Mutating a helical minibinder against a Catenuloplanes MarR regulator

The site on this DNA-binding MarR family transcriptional regulator from Catenuloplanes posed a problem of mixed chemistry. Its helices and loops placed aliphatic side chains among serines, arginines and aspartates, so a binder had to cover nonpolar surface while compensating polar groups for the water it displaced.

Target sequence: MASDRDPDVAAAVDAAADGLLTAFDDDLPQPLSASQLRAVLALESLPGGVNLRGLADRLGVVLSSASRLSDRLVAAGLLDRRQSDADRREVLVRLSPSGRRFLAEMRARRRERLARVLARMTPDDRAALRRGLEAFREAAD

Starting minibinder, 93 residues: SNRELIEALFNLDESFADKIDEYLDDGSISDDEFERILDDYLAGVREAKREAEDSDVSAEYPTLIDLMMLYARQAERALRRRRRRRRRRRRRR

Computed backbone of the complex, before any changes:
């Protein structure tokens, strides 16, 4: 039976996003607070690292807050510290090899769960979804 | 003002993380007490969301709110899981 109205696309996207967030929570390799995860994600885009002021600026927090957060993440093994090549007195924080593995594993688990959902869709619906997401990404740019 | 609001969210999030650790690790916080703590956390996040809608904030602020909501859902599942285990133990005595 054909509907007289198209479904509200924004509401459908919102509902799908909710379902995806719920599906991933049990599979996180290590529980991180929102602030900790935000810091790890910010440092992923900075492979050479950043000093604490740079981290504080990216997170929008005062230096002491960035320092406490970095200490916790270093203790957890997700960040390490190194001397700057440009200034040996300057200490940079960056993702450790374990921190990069954490993000890689997080994303792999998310893709695996998405793959199980996608496998229940028809090939035509999967292709339509891919095209829709590509268009959305370009428009959001 | 934006920096003050982000700092407040950071402190709320870190305080909540400490409470989750206490709840899960040493049992010093009851299920009912943790539910109240979770409700307070959610109230703080929702207030911050309303405040952000009234101001010009960076893209990083909405992202932090989304991650805090995700973290709260993780905590809620942990609460429900522990309550189910305690109910099963009580049925067996």
């Amino acid at each position: 039976m054909a509907s007289d109205r198209d479904p509200d696309v924004a509401a459908a996207v919102d509902a799908a996003a909710d379902g995806l967030l719920t599906a991933f929570d049990d599979d996180l390799p290590q529980p991180l607070s929102a602030s900790q995860l935000r810091a790890v994600l910010a440092l992923e885009s900075l492979p050479g690292g950043v000093n604490l002021r740079g981290l504080a600026d990216r997170l929008g927090v005062v230096l002491s807050s960035a320092s406490r957060l970095s200490d916790r993440l270093v203790a957890a093994g997700l960040l390490d510290r190194r001397q700057s090549d440009a200034d040996r007195r300057e200490v940079l924080v960056r993702l450790s090899p374990s921190g990069r593995r954490f993000l890689a594993e997080m994303r792999a688990r998310r893709r695996e769960r998405l793959a199980r959902v996608l496998a229940r869709m028809t090939p035509d619906d999967r292709a339509a979804l891919r095209r829709g997401l590509e268009a959305f990404r370009e428009a959001a740019d | 003002s934006n920096r003050e609001l982000i700092e407040a969210l950071f402190n709320l999030d870190e305080s909540f993380a400490d409470k989750i650790d206490e709840y899960l690790d040493d049992g010093s916080i009851s299920d009912d007490e943790f539910e109240r703590i979770l409700d307070d956390y959610l109230a703080g996040v929702r207030e911050a969301k309303r405040e952000a809608e009234d101001s010009d904030v960076s893209a990083e602020y909405p992202t932090l709110i989304d991650l805090m909501m995700l973290y709260a859902r993780q905590a809620e599942r942990a609460l429900r899981r522990r309550r189910r285990r305690r109910r099963r133990r009580r049925r067996r005595r």

All structures and binding outcomes here were predicted by computer, and none was measured. Each step made one mutation in the current lead, initially the starting minibinder.

Step 1. E14R, in helix 1, was predicted to impair binding severely. The glutamate had formed a salt bridge with target R72 and a hydrogen bond to target S33, whereas the mutant could not be placed reliably on the target. Setting one arginine against another probably replaced attraction with repulsion. E14 stayed.

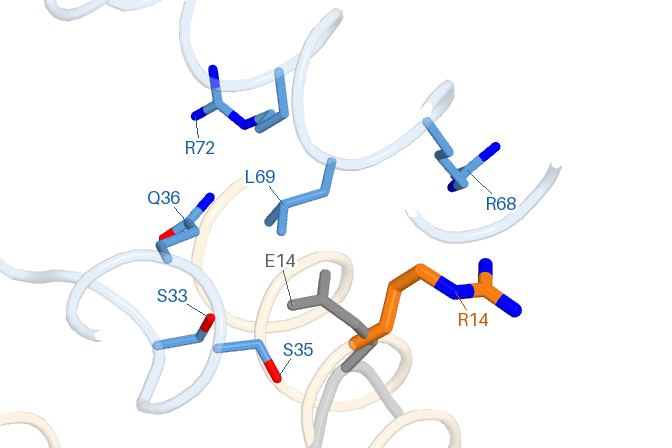
E14R near target S33 and R72, with the old side chain in gray, the new one in orange and target residues in blue. The close-ups each come from a single predicted structure, whose polar contacts are dashed; the text goes by what most predictions agree on, which may be fewer bonds.

Step 2. F10Q, one turn earlier, was far inferior by the score and was dropped. The phenylalanine had rested against target S35, V61, S65 and L69. No dependable complex emerged with glutamine, suggesting that a flexible polar amide could not replace a broad ring over this partly hydrophobic patch.

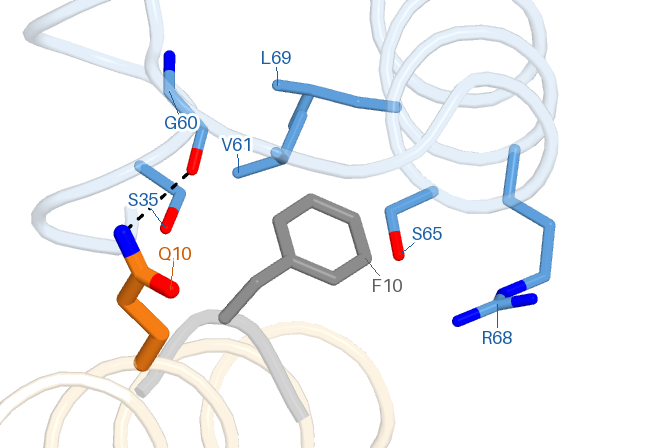
F10Q with target S35, V61, S65 and L69.

Step 3. E7I, also in helix 1, sharply impaired predicted binding. The glutamate had lain against target V61 while hydrogen bonding to target S65 and the backbone of V62. An isoleucine side chain can make neither bond, which may explain why the binder's placement became uncertain. The current lead was unchanged.

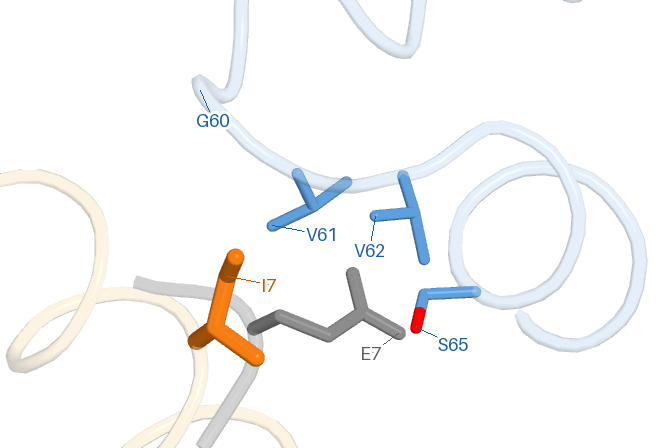
E7I beside target G60, V61, V62 and S65.

Step 4. E7K was far inferior to the current lead by the score and was discarded. It yielded no trustworthy bound structure. Lysine is long and polar, but its ammonium group only donates hydrogen bonds, so the inference was that target S65 and the V62 backbone needed an acceptor here.

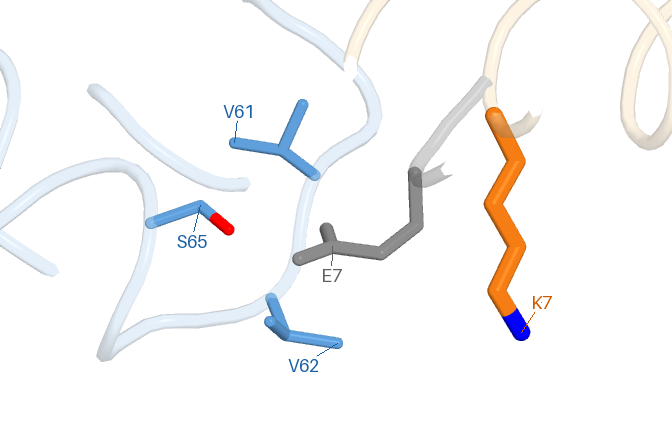
E7K beside target V61, V62 and S65.

Step 5. L67Y, in helix 3, left predicted binding essentially unchanged. Tyrosine preserved the leucine's contacts with target A34 and R38 and also reached target L41. The longer reach brought no evident benefit, and L67 was retained.

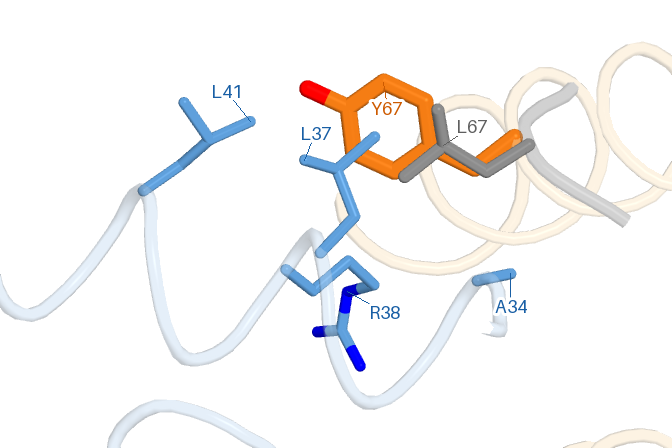
L67Y with target A34, L37, R38 and L41.

Step 6. I20V, in helix 1, was predicted to improve binding and entered the current lead. Neither isoleucine nor valine, which is one carbon smaller, touched the target consistently. Elsewhere, binder L70 gained a contact with target F24. A small adjustment in helix packing was plausible, but the contacts did not establish a cause.

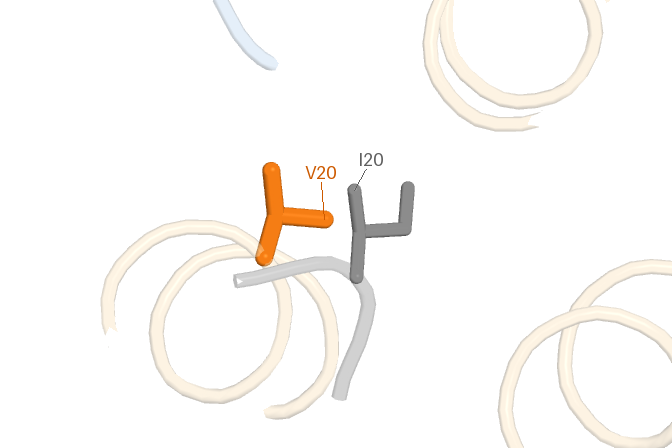
I20V, with no target residue near enough to be shown.

Step 7. D13Y, in helix 1, was much inferior by the score. The aspartate had nestled against target S33 and A34, hydrogen bonding to S33, S35 and the backbone of A34 and S35. With tyrosine, no credible binding arrangement was found. A bulky phenol presumably could not reproduce a network organized around a compact carboxylate, and D13 stayed.

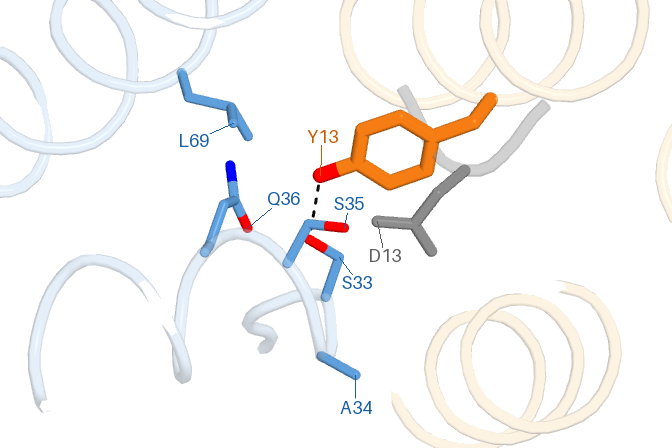
D13Y near target S33, A34 and S35.

Step 8. A17G, in helix 1, impaired predicted binding and was not kept. Alanine had only grazed target S33, Q36 and R72. Glycine made no lasting contact, and binder D13 stopped packing against target S33. The cost could have come from losing the methyl group's light contacts or from glycine's tendency to loosen a helix.

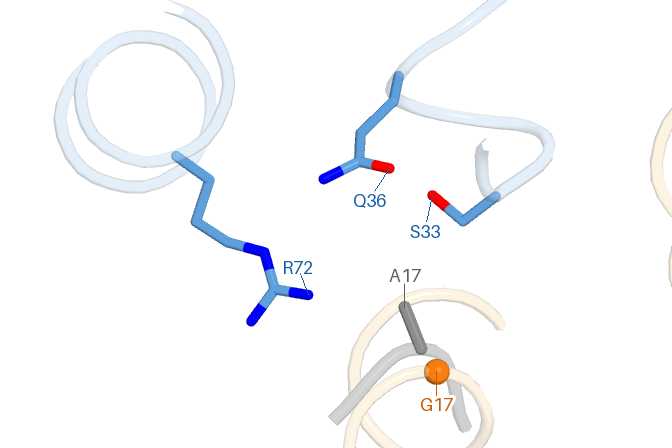
A17G with target S33, Q36 and R72.

Step 9. Y71F, in helix 3, was level with the current lead by the score. Tyrosine had lain along target loop residues P31, L32 and S33, and phenylalanine still covered L32 and S33. The hydroxyl and the proline contact therefore seemed dispensable, but Y71 remained.

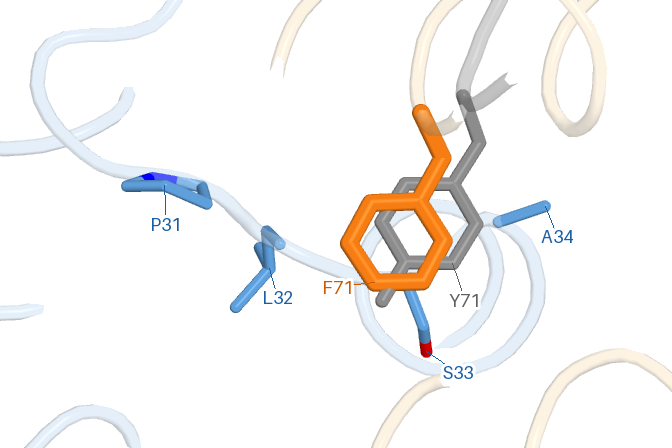
Y71F alongside target P31, L32 and S33.

Step 10. E7Q was superior by the score and was carried forward with I20V. Like glutamate, glutamine packed against target V61 and V62 and hydrogen bonded to S65 and the V62 backbone, although binder D13 lost its packing against target S33. Unlike isoleucine or lysine, glutamine retains an acceptor oxygen, and its neutral amide may be cheaper to bury than a carboxylate. The contacts alone did not account for the gain.

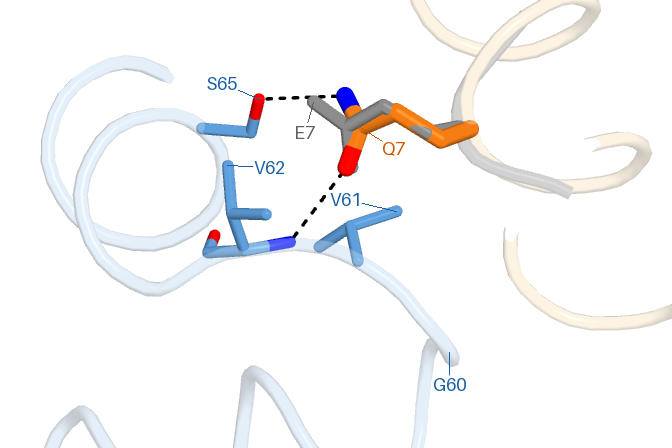
E7Q beside target V61, V62 and S65.

Step 11. L67M made no appreciable difference to predicted binding and was not adopted. The flexible methionine added target L37 to the existing contacts with A34 and R38. Together with L67Y, this suggested that the position tolerated varied, largely nonpolar shapes without rewarding extra contact.

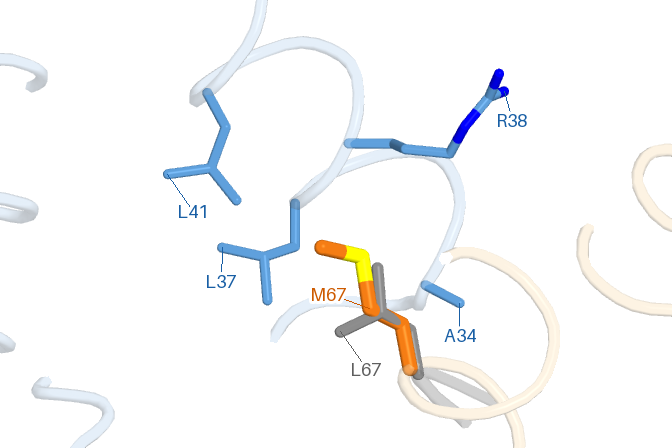
L67M with target A34, L37 and R38.

Step 12. L70Y, in helix 3, proved inferior by the score. Leucine had touched target L21 and F24, whereas tyrosine kept F24 and exchanged L21 for L28. Binder R77 also lost its salt bridge with target D26. The larger side chain may have shifted this stretch of helix, and L70 was retained.

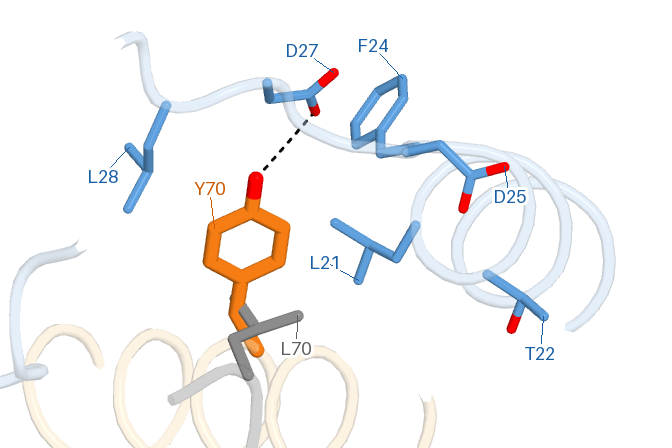
L70Y among target L21, F24 and L28.

Step 13. L64F, in helix 3, was predicted to improve binding and joined I20V + E7Q in the current lead. Just before this mutation, leucine had contacted only target R38, while phenylalanine spanned A34, S35 and R38. Its flat ring probably covered the two small residues and the arginine more completely.

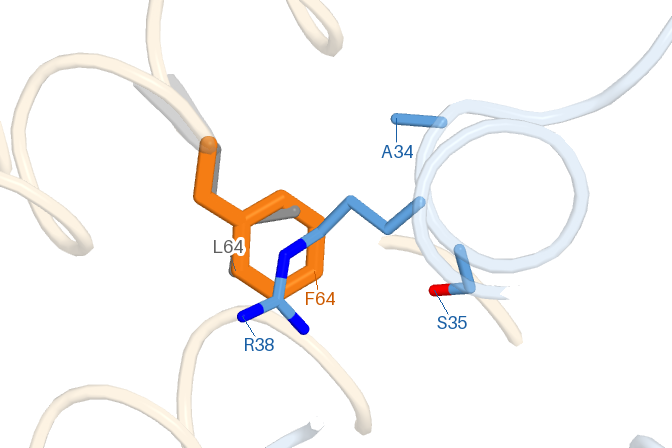
L64F with target A34, S35 and R38.

Step 14. Y71F, now in a binder carrying Q7 and F64, neither improved nor impaired predicted binding. Both rings sat against target L32 and S33, again implying that the hydroxyl contributed little. The current lead kept its tyrosine.

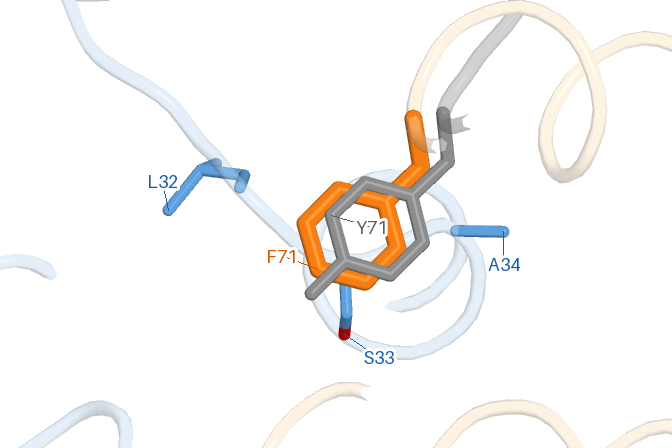
Y71F alongside target L32, S33 and A34.

Step 15. M68A, in helix 3, was comparable by the score and was left out. Shortening the methionine reduced its packing against target A34 to a glancing touch, while binder R73 gained a contact with target D25. Either the methionine contributed little or the two changes offset each other.

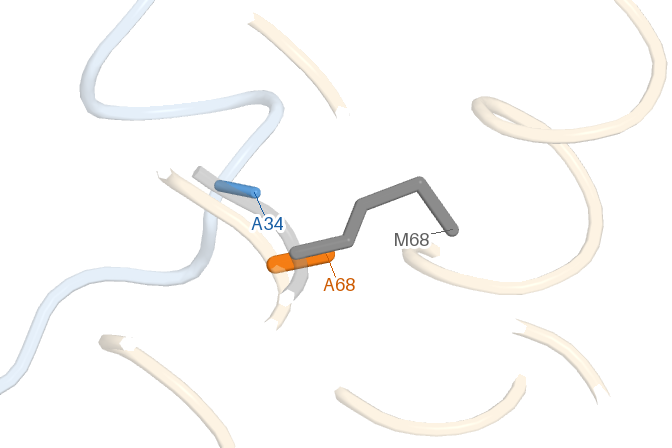
M68A next to target A34.

Step 16. I37E, in helix 2, left predicted binding about where it was. Neither residue engaged the target persistently, which probably explained the indifference to a new charge. The outcome did not show whether the binder's own stability would suffer, and I37 stayed.

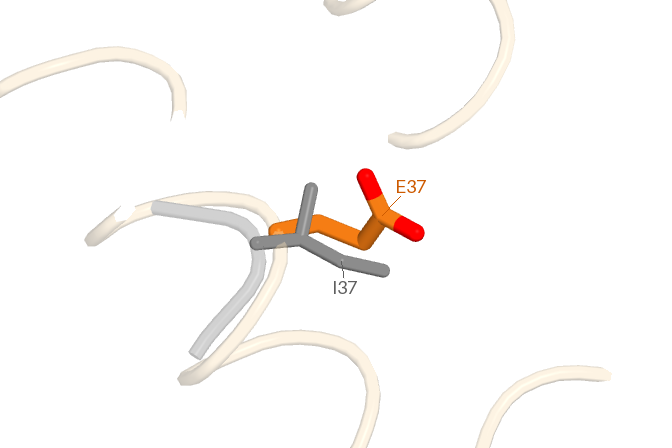
I37E, with no target residue close enough to draw.

Step 17. A78L, in helix 3, roughly matched the current lead by the score and was set aside. Alanine had made no sustained contact with the target, and neither did leucine. The added hydrophobic bulk apparently found no partner there.

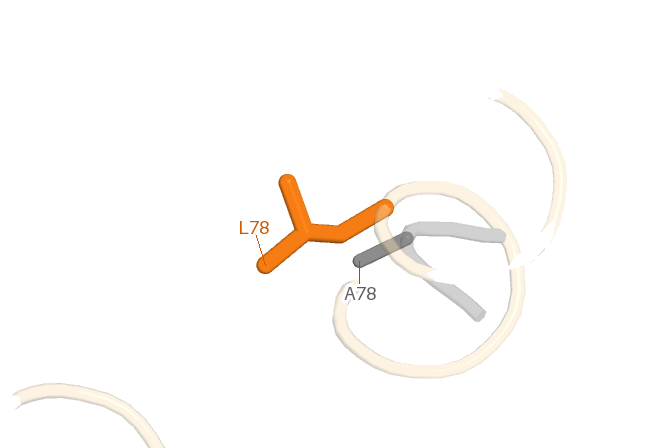
A78L, with no target residue within drawing range.

Step 18. E60D, in helix 3, had no clear effect on predicted binding. Aspartate maintained the salt bridge with target R38 despite being one methylene shorter, suggesting that this pairing allowed some play in distance. E60 was kept.

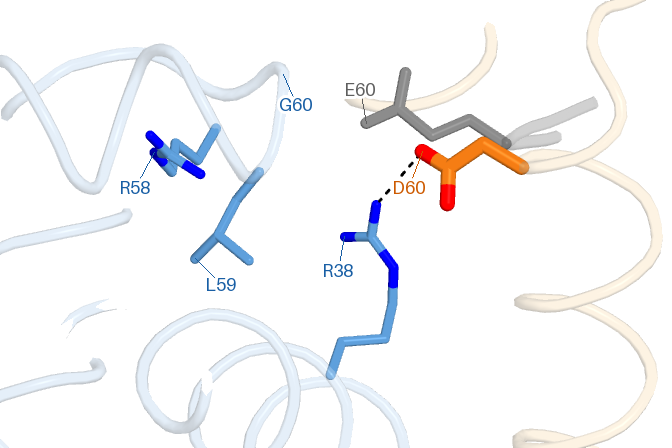
E60D with target R38, R58, L59 and G60.

The best design carried E7Q + I20V + L64F. It was far superior to the starting minibinder by the score, and its interface was modelled with confidence.

Final sequence: SNRELIQALFNLDESFADKVDEYLDDGSISDDEFERILDDYLAGVREAKREAEDSDVSAEYPTFIDLMMLYARQAERALRRRRRRRRRRRRRR

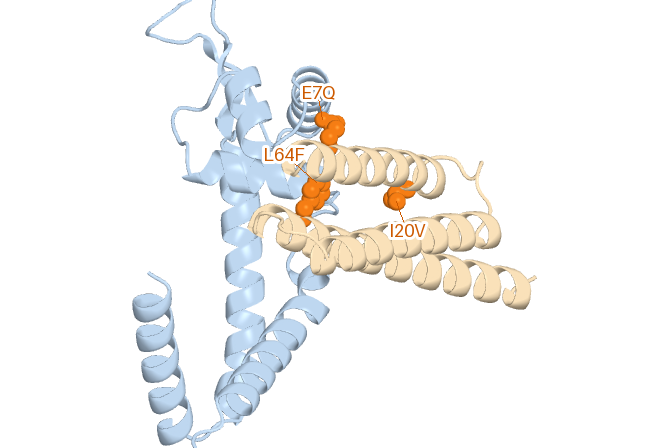
The whole final complex, with the target in pale blue, the binder in pale orange and the side chains changed by E7Q + I20V + L64F as orange spheres.

On binder helix 1, the predictions favored closely matched chemistry. Position 7 did best with a neutral hydrogen bond acceptor, glutamine, facing target S65 and the V62 backbone. Position 10 favored a hydrophobic ring over target V61 and L69, position 13 a compact carboxylate at target S33 to S35, and position 14 an acid opposite target R72. In the final model, binder D18 and D21 also paired with that arginine, although neither was mutated. Alanine was preferred to glycine at binder position 17, and valine to isoleucine at 20, despite little or no direct contact.

On binder helix 3, the predictions favored phenylalanine at 64 across target A34, S35 and R38, and leucine at 70 against target L21 and F24. Either acid served at binder position 60 and either tested ring at 71, while 67 and 68 were tolerant. The changes to avoid most were those that removed the acceptor at 7, made 10 polar, put a bulky ring at 13 or reversed the charge at 14, with smaller predicted penalties for glycine at 17 and tyrosine at 70.